A minibinder against an arginine transporter from Rhodobacterales

The starting design was a 70-residue minibinder with three helices. It lay against its target, an arginine transporter from Rhodobacterales, mainly through its first and third helices and the loop leading into the third.

The target sequence, possibly one domain of the protein: MTRAASGPISRACLSSDRKSRNSQLCGCIQAAADRTLSKSDQNLAASFYGNPQKAQDVRQSNRTGDEIFWQKYKNYSETAEAICQIR

The starting binder: NKLTKEQKEFLNEIFQEGLKILEENPDDEKKVKKGLKIFKILDIIFEKLTGKPKILAIFFALKYGIPYSN

Folding the sequences together gives this model.
């Protein structure tokens, strides 16, 4: 259940152009997403990897759905930082 | 909540500065940390102007696998 996490965030993370990308980290942040984000939220978050300007655009949005998304994303990111030991 | 057009343009200029550093130097840890610092500053300004949560720096910290809390 909390094992191998595959999904849109891990796929976007693994497709990063960073040579030192960490497949263990990519799987871990996907596992955190599975605990904290719906699939539609995961697809939106994954889309920021290939288009980071979209993250800025969504952040500047006043749409209620976008504001709710960022509150959920904040919770997701705190979970990921805690369980994936990014240090 | 009430960013003016000029404020949005200013924030986007800072965003592009940070993004350029990260995309041009994805494996240079010093420069990735510099880019992350730019996004931390951008988040502080955005929070002060709108009251919305700081989220860009931690997105890039997760993407680049570096600690946000430093």
């Amino acid at each position: 259940m909390t094992r191998a996490a595959s999904g849109p965030i891990s796929r976007a993370c693994l497709s990063s152009d960073r040579k030192s990308r960490n497949s263990q980290l990519c799987g871990c942040i996907q596992a955190a997403a599975d605990r904290t984000l719906s699939k539609s939220d995961q697809n939106l978050a994954a889309s920021f990897y290939g288009n980071p300007q979209k993250a800025q655009d969504v952040r500047q949005s006043n749409r209620t759905g976008d504001e709710i998304f960022w509150q959920k994303y904040k919770n997701y990111s705190e979970t990921a930082e805690a369980i994936c030991q990014i240090r | 909540n009430k960013l003016t057009k000029e404020q949005k343009e200013f924030l986007n200029e800072i965003f592009q500065e940070g993004l350029k550093i990260l995309e041009e130097n994805p494996d240079d840890e010093k420069k990735v940390k510099k880019g992350l610092k730019i996004f931390k500053i951008l988040d502080i300004i955005f929070e002060k102007l709108t009251g919305k949560p700081k989220i860009l720096a931690i997105f890039f910290a997760l993407k680049y696998g570096i600690p946000y809390s430093n």

Every structure and every shift in binding described here came from calculation, and none from experiment.

The first variant carried N70D, at the binder's tail, where Asn70 had no lasting contact with the target. The edit was predicted to be neutral, and the start remained the working design. The aspartate found no partner either, which probably explains why its charge mattered so little.

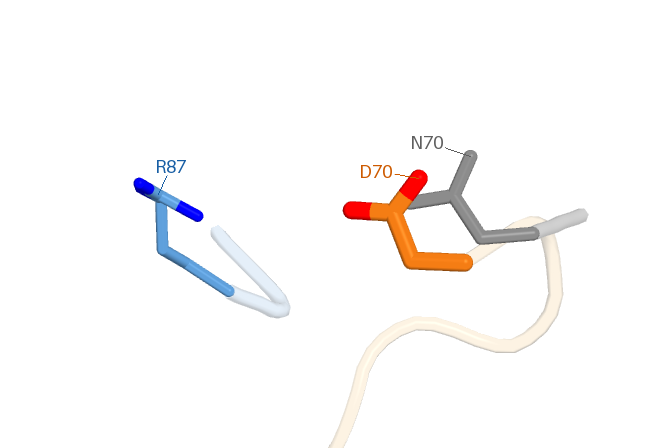
N70D near target Arg87, with the old side chain in gray, the new one in orange and the target in blue. Each close-up shows one of several predicted models, with close polar atoms joined by dashes; the text follows the consensus of the predictions, so the two can differ.

I55F+I58E changed loop residue Ile55, which rested on the target's Arg59, Trp70 and Lys74, and third-helix Ile58, which touched target Ser77. The pair came out far behind in the prediction and was dropped. The variant could not be placed reliably on the target. A ring may have been too bulky at 55, or the glutamate repelled by target Glu81.

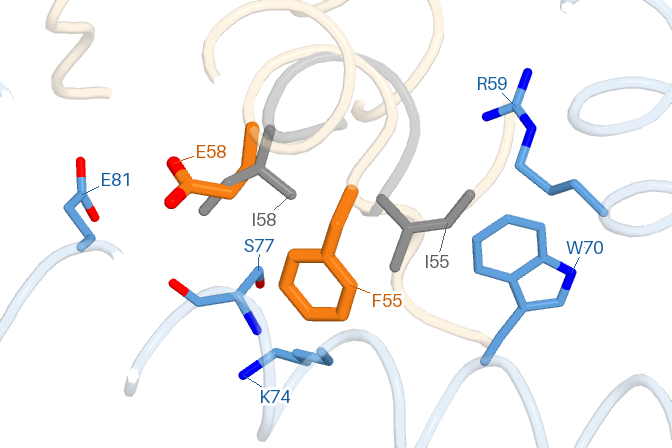
I55F+I58E laid onto the earlier design's pose, with target Arg59, Trp70, Lys74, Ser77 and Glu81.

P67Y replaced a proline in the binder's closing loop that lay against target Arg87. This variant was predicted to bind better and became the working design. The tyrosine settled on target Ile86, plausibly covering more nonpolar surface, although contacts also shifted far from the edit.

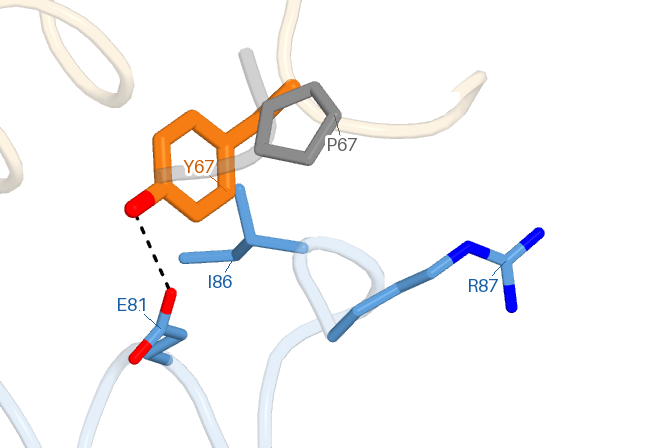
P67Y beside target Glu81, Ile86 and Arg87.

Next came K54G+L62F. Loop residue Lys54 had hydrogen-bonded to the target's Arg59, leaned on it and Trp70, and formed a salt bridge with Glu67. Third-helix Leu62 had touched target Leu25, Ile29 and Ile86. The calculation favored the pair, and both were kept. Glycine retained a backbone hydrogen bond to Arg59, while phenylalanine met target Ile29 and Ala80. A more pliable loop or a better-filled hydrophobic patch could account for the gain.

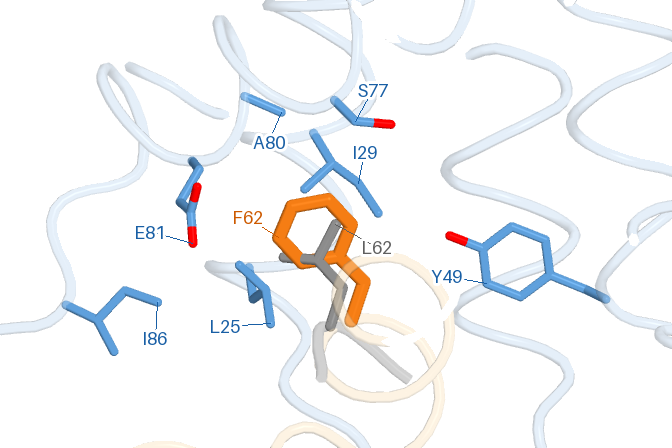
L62F among target Leu25, Ile29, Ala80 and Ile86.

In P26H+F46V, the old loop proline had grazed target Arg18, and second-helix Phe46 had covered target Arg59 and Gln60. The edits were predicted to diminish binding and were discarded. His26 made a backbone hydrogen bond to target Lys19, but valine reached only Arg59, and binder Gly54 lost its bond there. The smaller side chain may have left this patch underfilled.

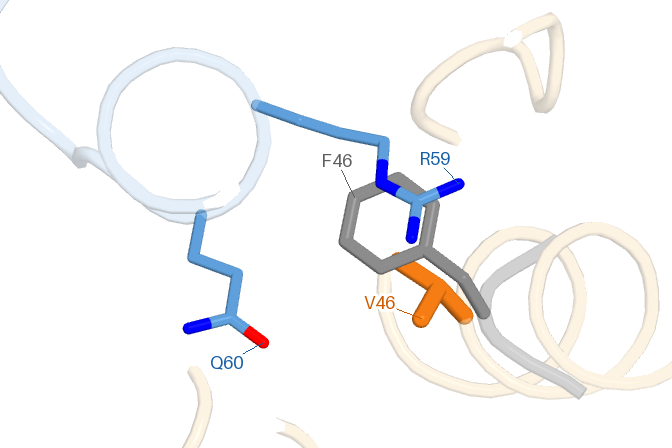
F46V next to target Arg59 and Gln60.

K2S+P26S+G54A+F60L altered Lys2, which touched target Asn62; Pro26, beside target Arg18; Gly54, bonded to target Arg59; and third-helix Phe60, on target Pro52. The set was predicted to be strongly deleterious and was not kept. Ser26 gained a backbone hydrogen bond to Arg18, but Ser2 and Leu60 lost contact, and Ala54 merely brushed Arg59. Any of those losses could have contributed.

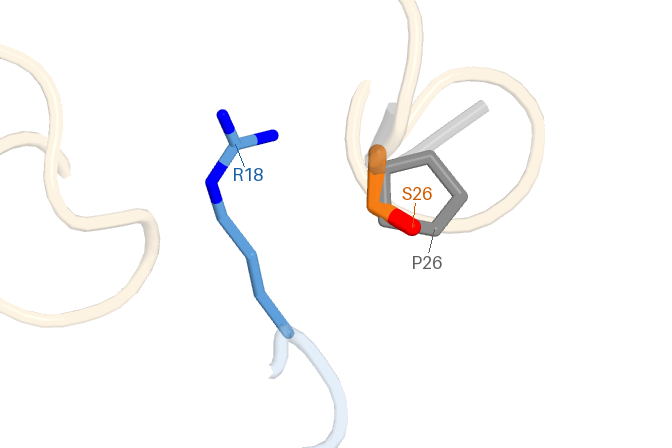
P26S beside target Arg18.

L3A shortened a leucine near the binder's amino terminus that rested on target Gln60. Predicted binding was about the same, so the working design kept its leucine. Alanine made no steady contact, suggesting that this packing at the rim was dispensable.

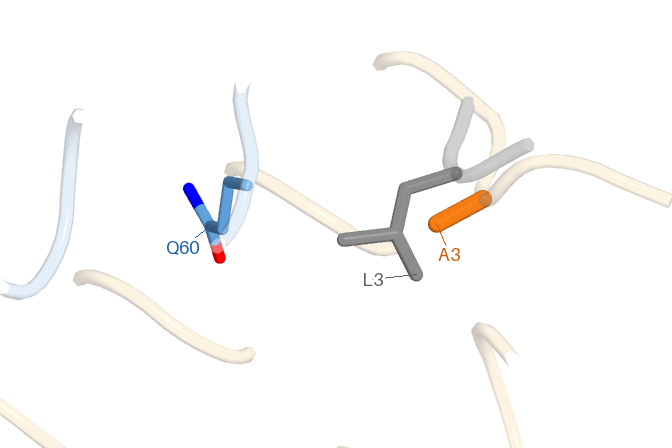
L3A near target Gln60.

Both edits of V32L+L42A fell in the second helix, where Val32 had no steady target contact and Leu42 skimmed target Gln56 and Arg59. The variant came out ahead in the prediction and was carried forward. Leu32 still had no partner, and Ala42 only grazed Arg59. The contacts do not explain this gain.

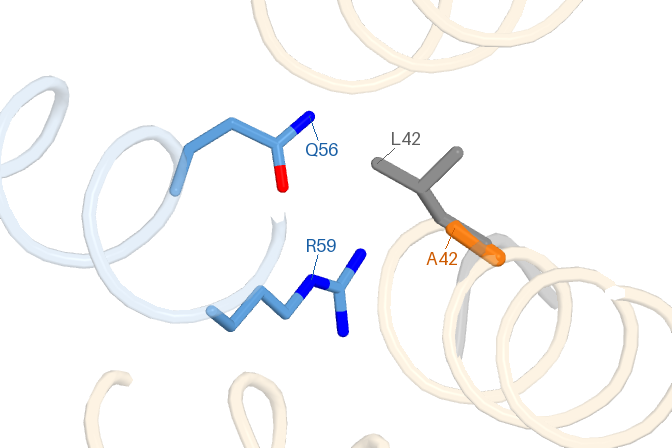
L42A with target Gln56 and Arg59.

L11D+F15N made the first helix more polar. Leu11 had bonded through its backbone to target Gln56, and Phe15 had spread over target Pro52, Gln53 and Gln56. The calculation disfavored the pair, and it was set aside. Both new residues made hydrogen bonds, and Asp11 formed a salt bridge with target Arg59, but Asn15 touched only Gln56. Polar groups must shed water to bind, so the new bonds may not have repaid the lost packing.

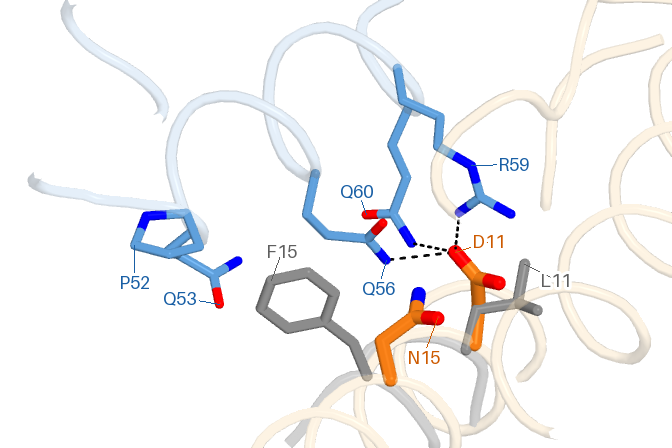
L11D+F15N facing target Pro52, Gln53, Gln56, Arg59 and Gln60.

L32S+D43A changed two second-helix residues: Leu32, without a target partner, and Asp43, in a salt bridge with target Arg59. The variant was predicted to bind far worse and was dropped. Ser32 hydrogen-bonded to target Arg18, while Ala43 scarcely reached Arg59. Losing the charge pair is a likely cause, though removing the leucine may also have unsettled the binder's fold.

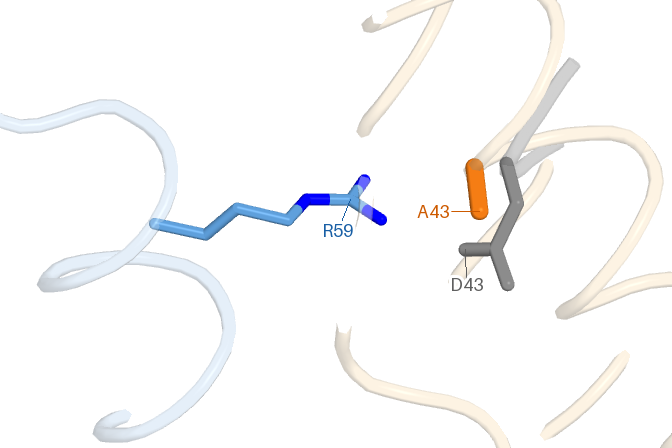
D43A opposite target Arg59.

F46N alone replaced the binder's ring over target Arg59 and Gln60. It came out behind in the prediction, and phenylalanine stayed. Asparagine still touched Arg59 and hydrogen-bonded to Gln60, but binder Lys52 and Gly54 lost their bonds to Arg59. Together with the valine variant, this suggested that the site prefers a broad nonpolar face.

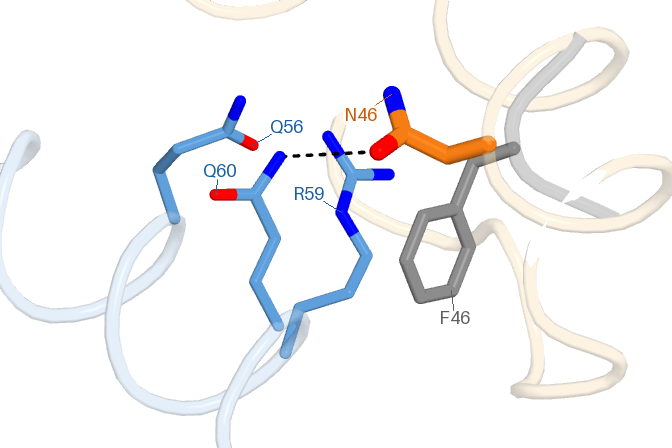
F46N with target Gln56, Arg59 and Gln60.

In the first helix, K8Q+F15L changed Lys8, in glancing contact with target Gln60, and Phe15, on target Pro52, Gln53 and Gln56. The pair was predicted to be deleterious and was left out. Gln8 behaved much like the lysine, while Leu15 missed Pro52, as asparagine had. Aromatic rings often stack well on proline, which may be what both replacements lacked.

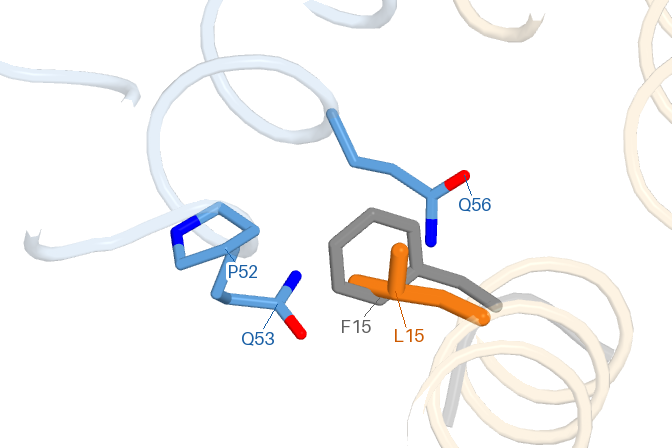
F15L against target Pro52, Gln53 and Gln56.

D27N+L56I+I58K+Y67P involved two loops and the third helix. Asp27 had touched target Lys19; Leu56, target Ala55, Gln56, Arg59 and Trp70; and Ile58, target Ser77 and Glu81. Tyr67 by then hydrogen-bonded to target Asn22. Together the edits were predicted to boost binding, and all entered the working design. Asn27 added a hydrogen bond to the Lys19 backbone, Ile56 kept every partner except Ala55, Lys58 formed a salt bridge with Glu81, and the restored Pro67 lay on target Ile86 and Arg87. The new charge pair is an attractive explanation, but no edit was isolated.

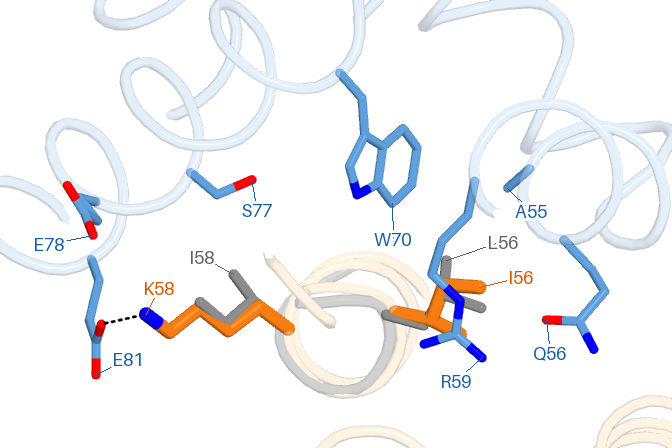
L56I+I58K with target Ala55, Gln56, Arg59, Trp70, Ser77 and Glu81.

K58Q+N70Q replaced the lysine paired with target Glu81 and the free asparagine at the tail. The calculation disfavored this variant, and neither edit was kept. Gln58 still touched Glu81, without the salt bridge, and Gln70 stayed free. Since an earlier edit at 70 had been neutral, the lost charge was the likelier cause.

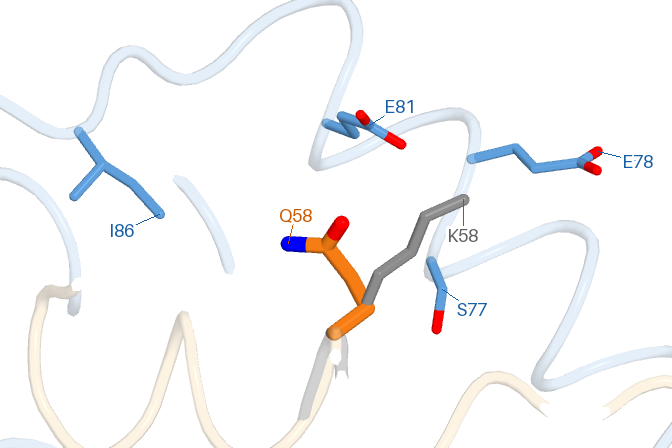
K58Q near target Ser77, Glu78, Glu81 and Ile86.

K52R exchanged the loop lysine that formed a salt bridge with target Glu67. It was predicted to bind worse, so lysine remained. Arginine kept the bridge and bonded to the backbone of target Arg59, but binder Phe46 lost its packing on target Gln60, as did binder Pro53 on target Trp70. The larger group may have displaced its neighbors.

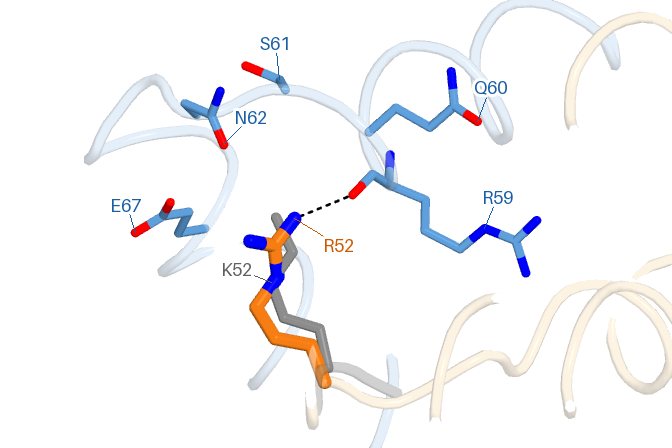
K52R with target Arg59, Gln60 and Glu67.

I55K put a charge where the loop isoleucine nestled against target Trp70, Tyr73 and Lys74. The edit was predicted to diminish binding sharply and was rejected. No dependable bound arrangement emerged, as with the earlier variant containing Phe55. The site probably needs a compact hydrophobic residue, and a lysine would also face the like charge of Lys74.

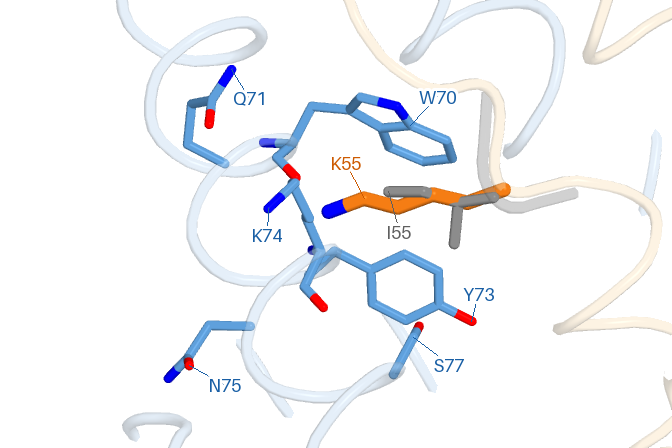
I55K laid onto the earlier design's pose, with target Trp70, Tyr73 and Lys74.

The best design overall therefore carried D27N+V32L+L42A+K54G+L56I+I58K+L62F, with position 67 back at proline. It came out far ahead of the start in the prediction, and its interface was modelled with confidence.

Its sequence: NKLTKEQKEFLNEIFQEGLKILEENPNDEKKLKKGLKIFKIADIIFEKLTGKPGIIAKFFAFKYGIPYSN

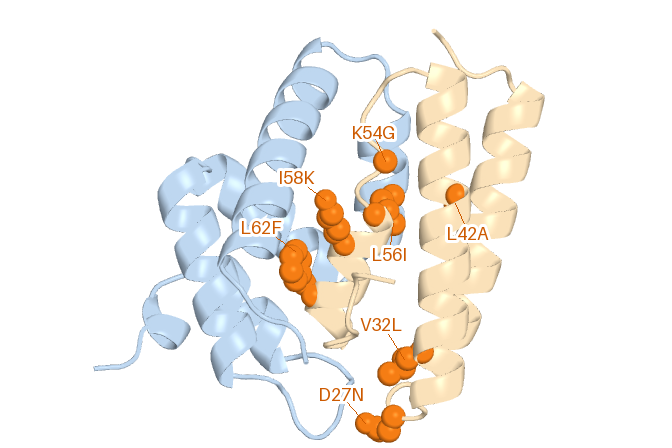
The whole final complex, with the target in pale blue, the binder in pale orange and the side chains that differ from the start as orange spheres.

For this target, the predictions favored a nonpolar center on the binder: Phe15 over target Pro52, Phe46 over target Arg59 and Gln60, and a compact Ile55 against target Trp70 and Tyr73. Around it they favored complementary charges, with binder Asp43, Lys52 and Lys58 facing target Arg59, Glu67 and Glu81, respectively. A loop glycine at 54 and an aromatic residue at 62 were favored as a pair, as were Leu32 and Ala42, while binder positions 3 and 70 tolerated the single edits tried.

The predictions argued against shrinking the binder's interface rings or trading them for hydrogen bonds, against removing its salt bridges, and against arginine at 52 or lysine at 55. Several disfavored variants gained polar contacts, so a new bond is best weighed against the packing it displaces.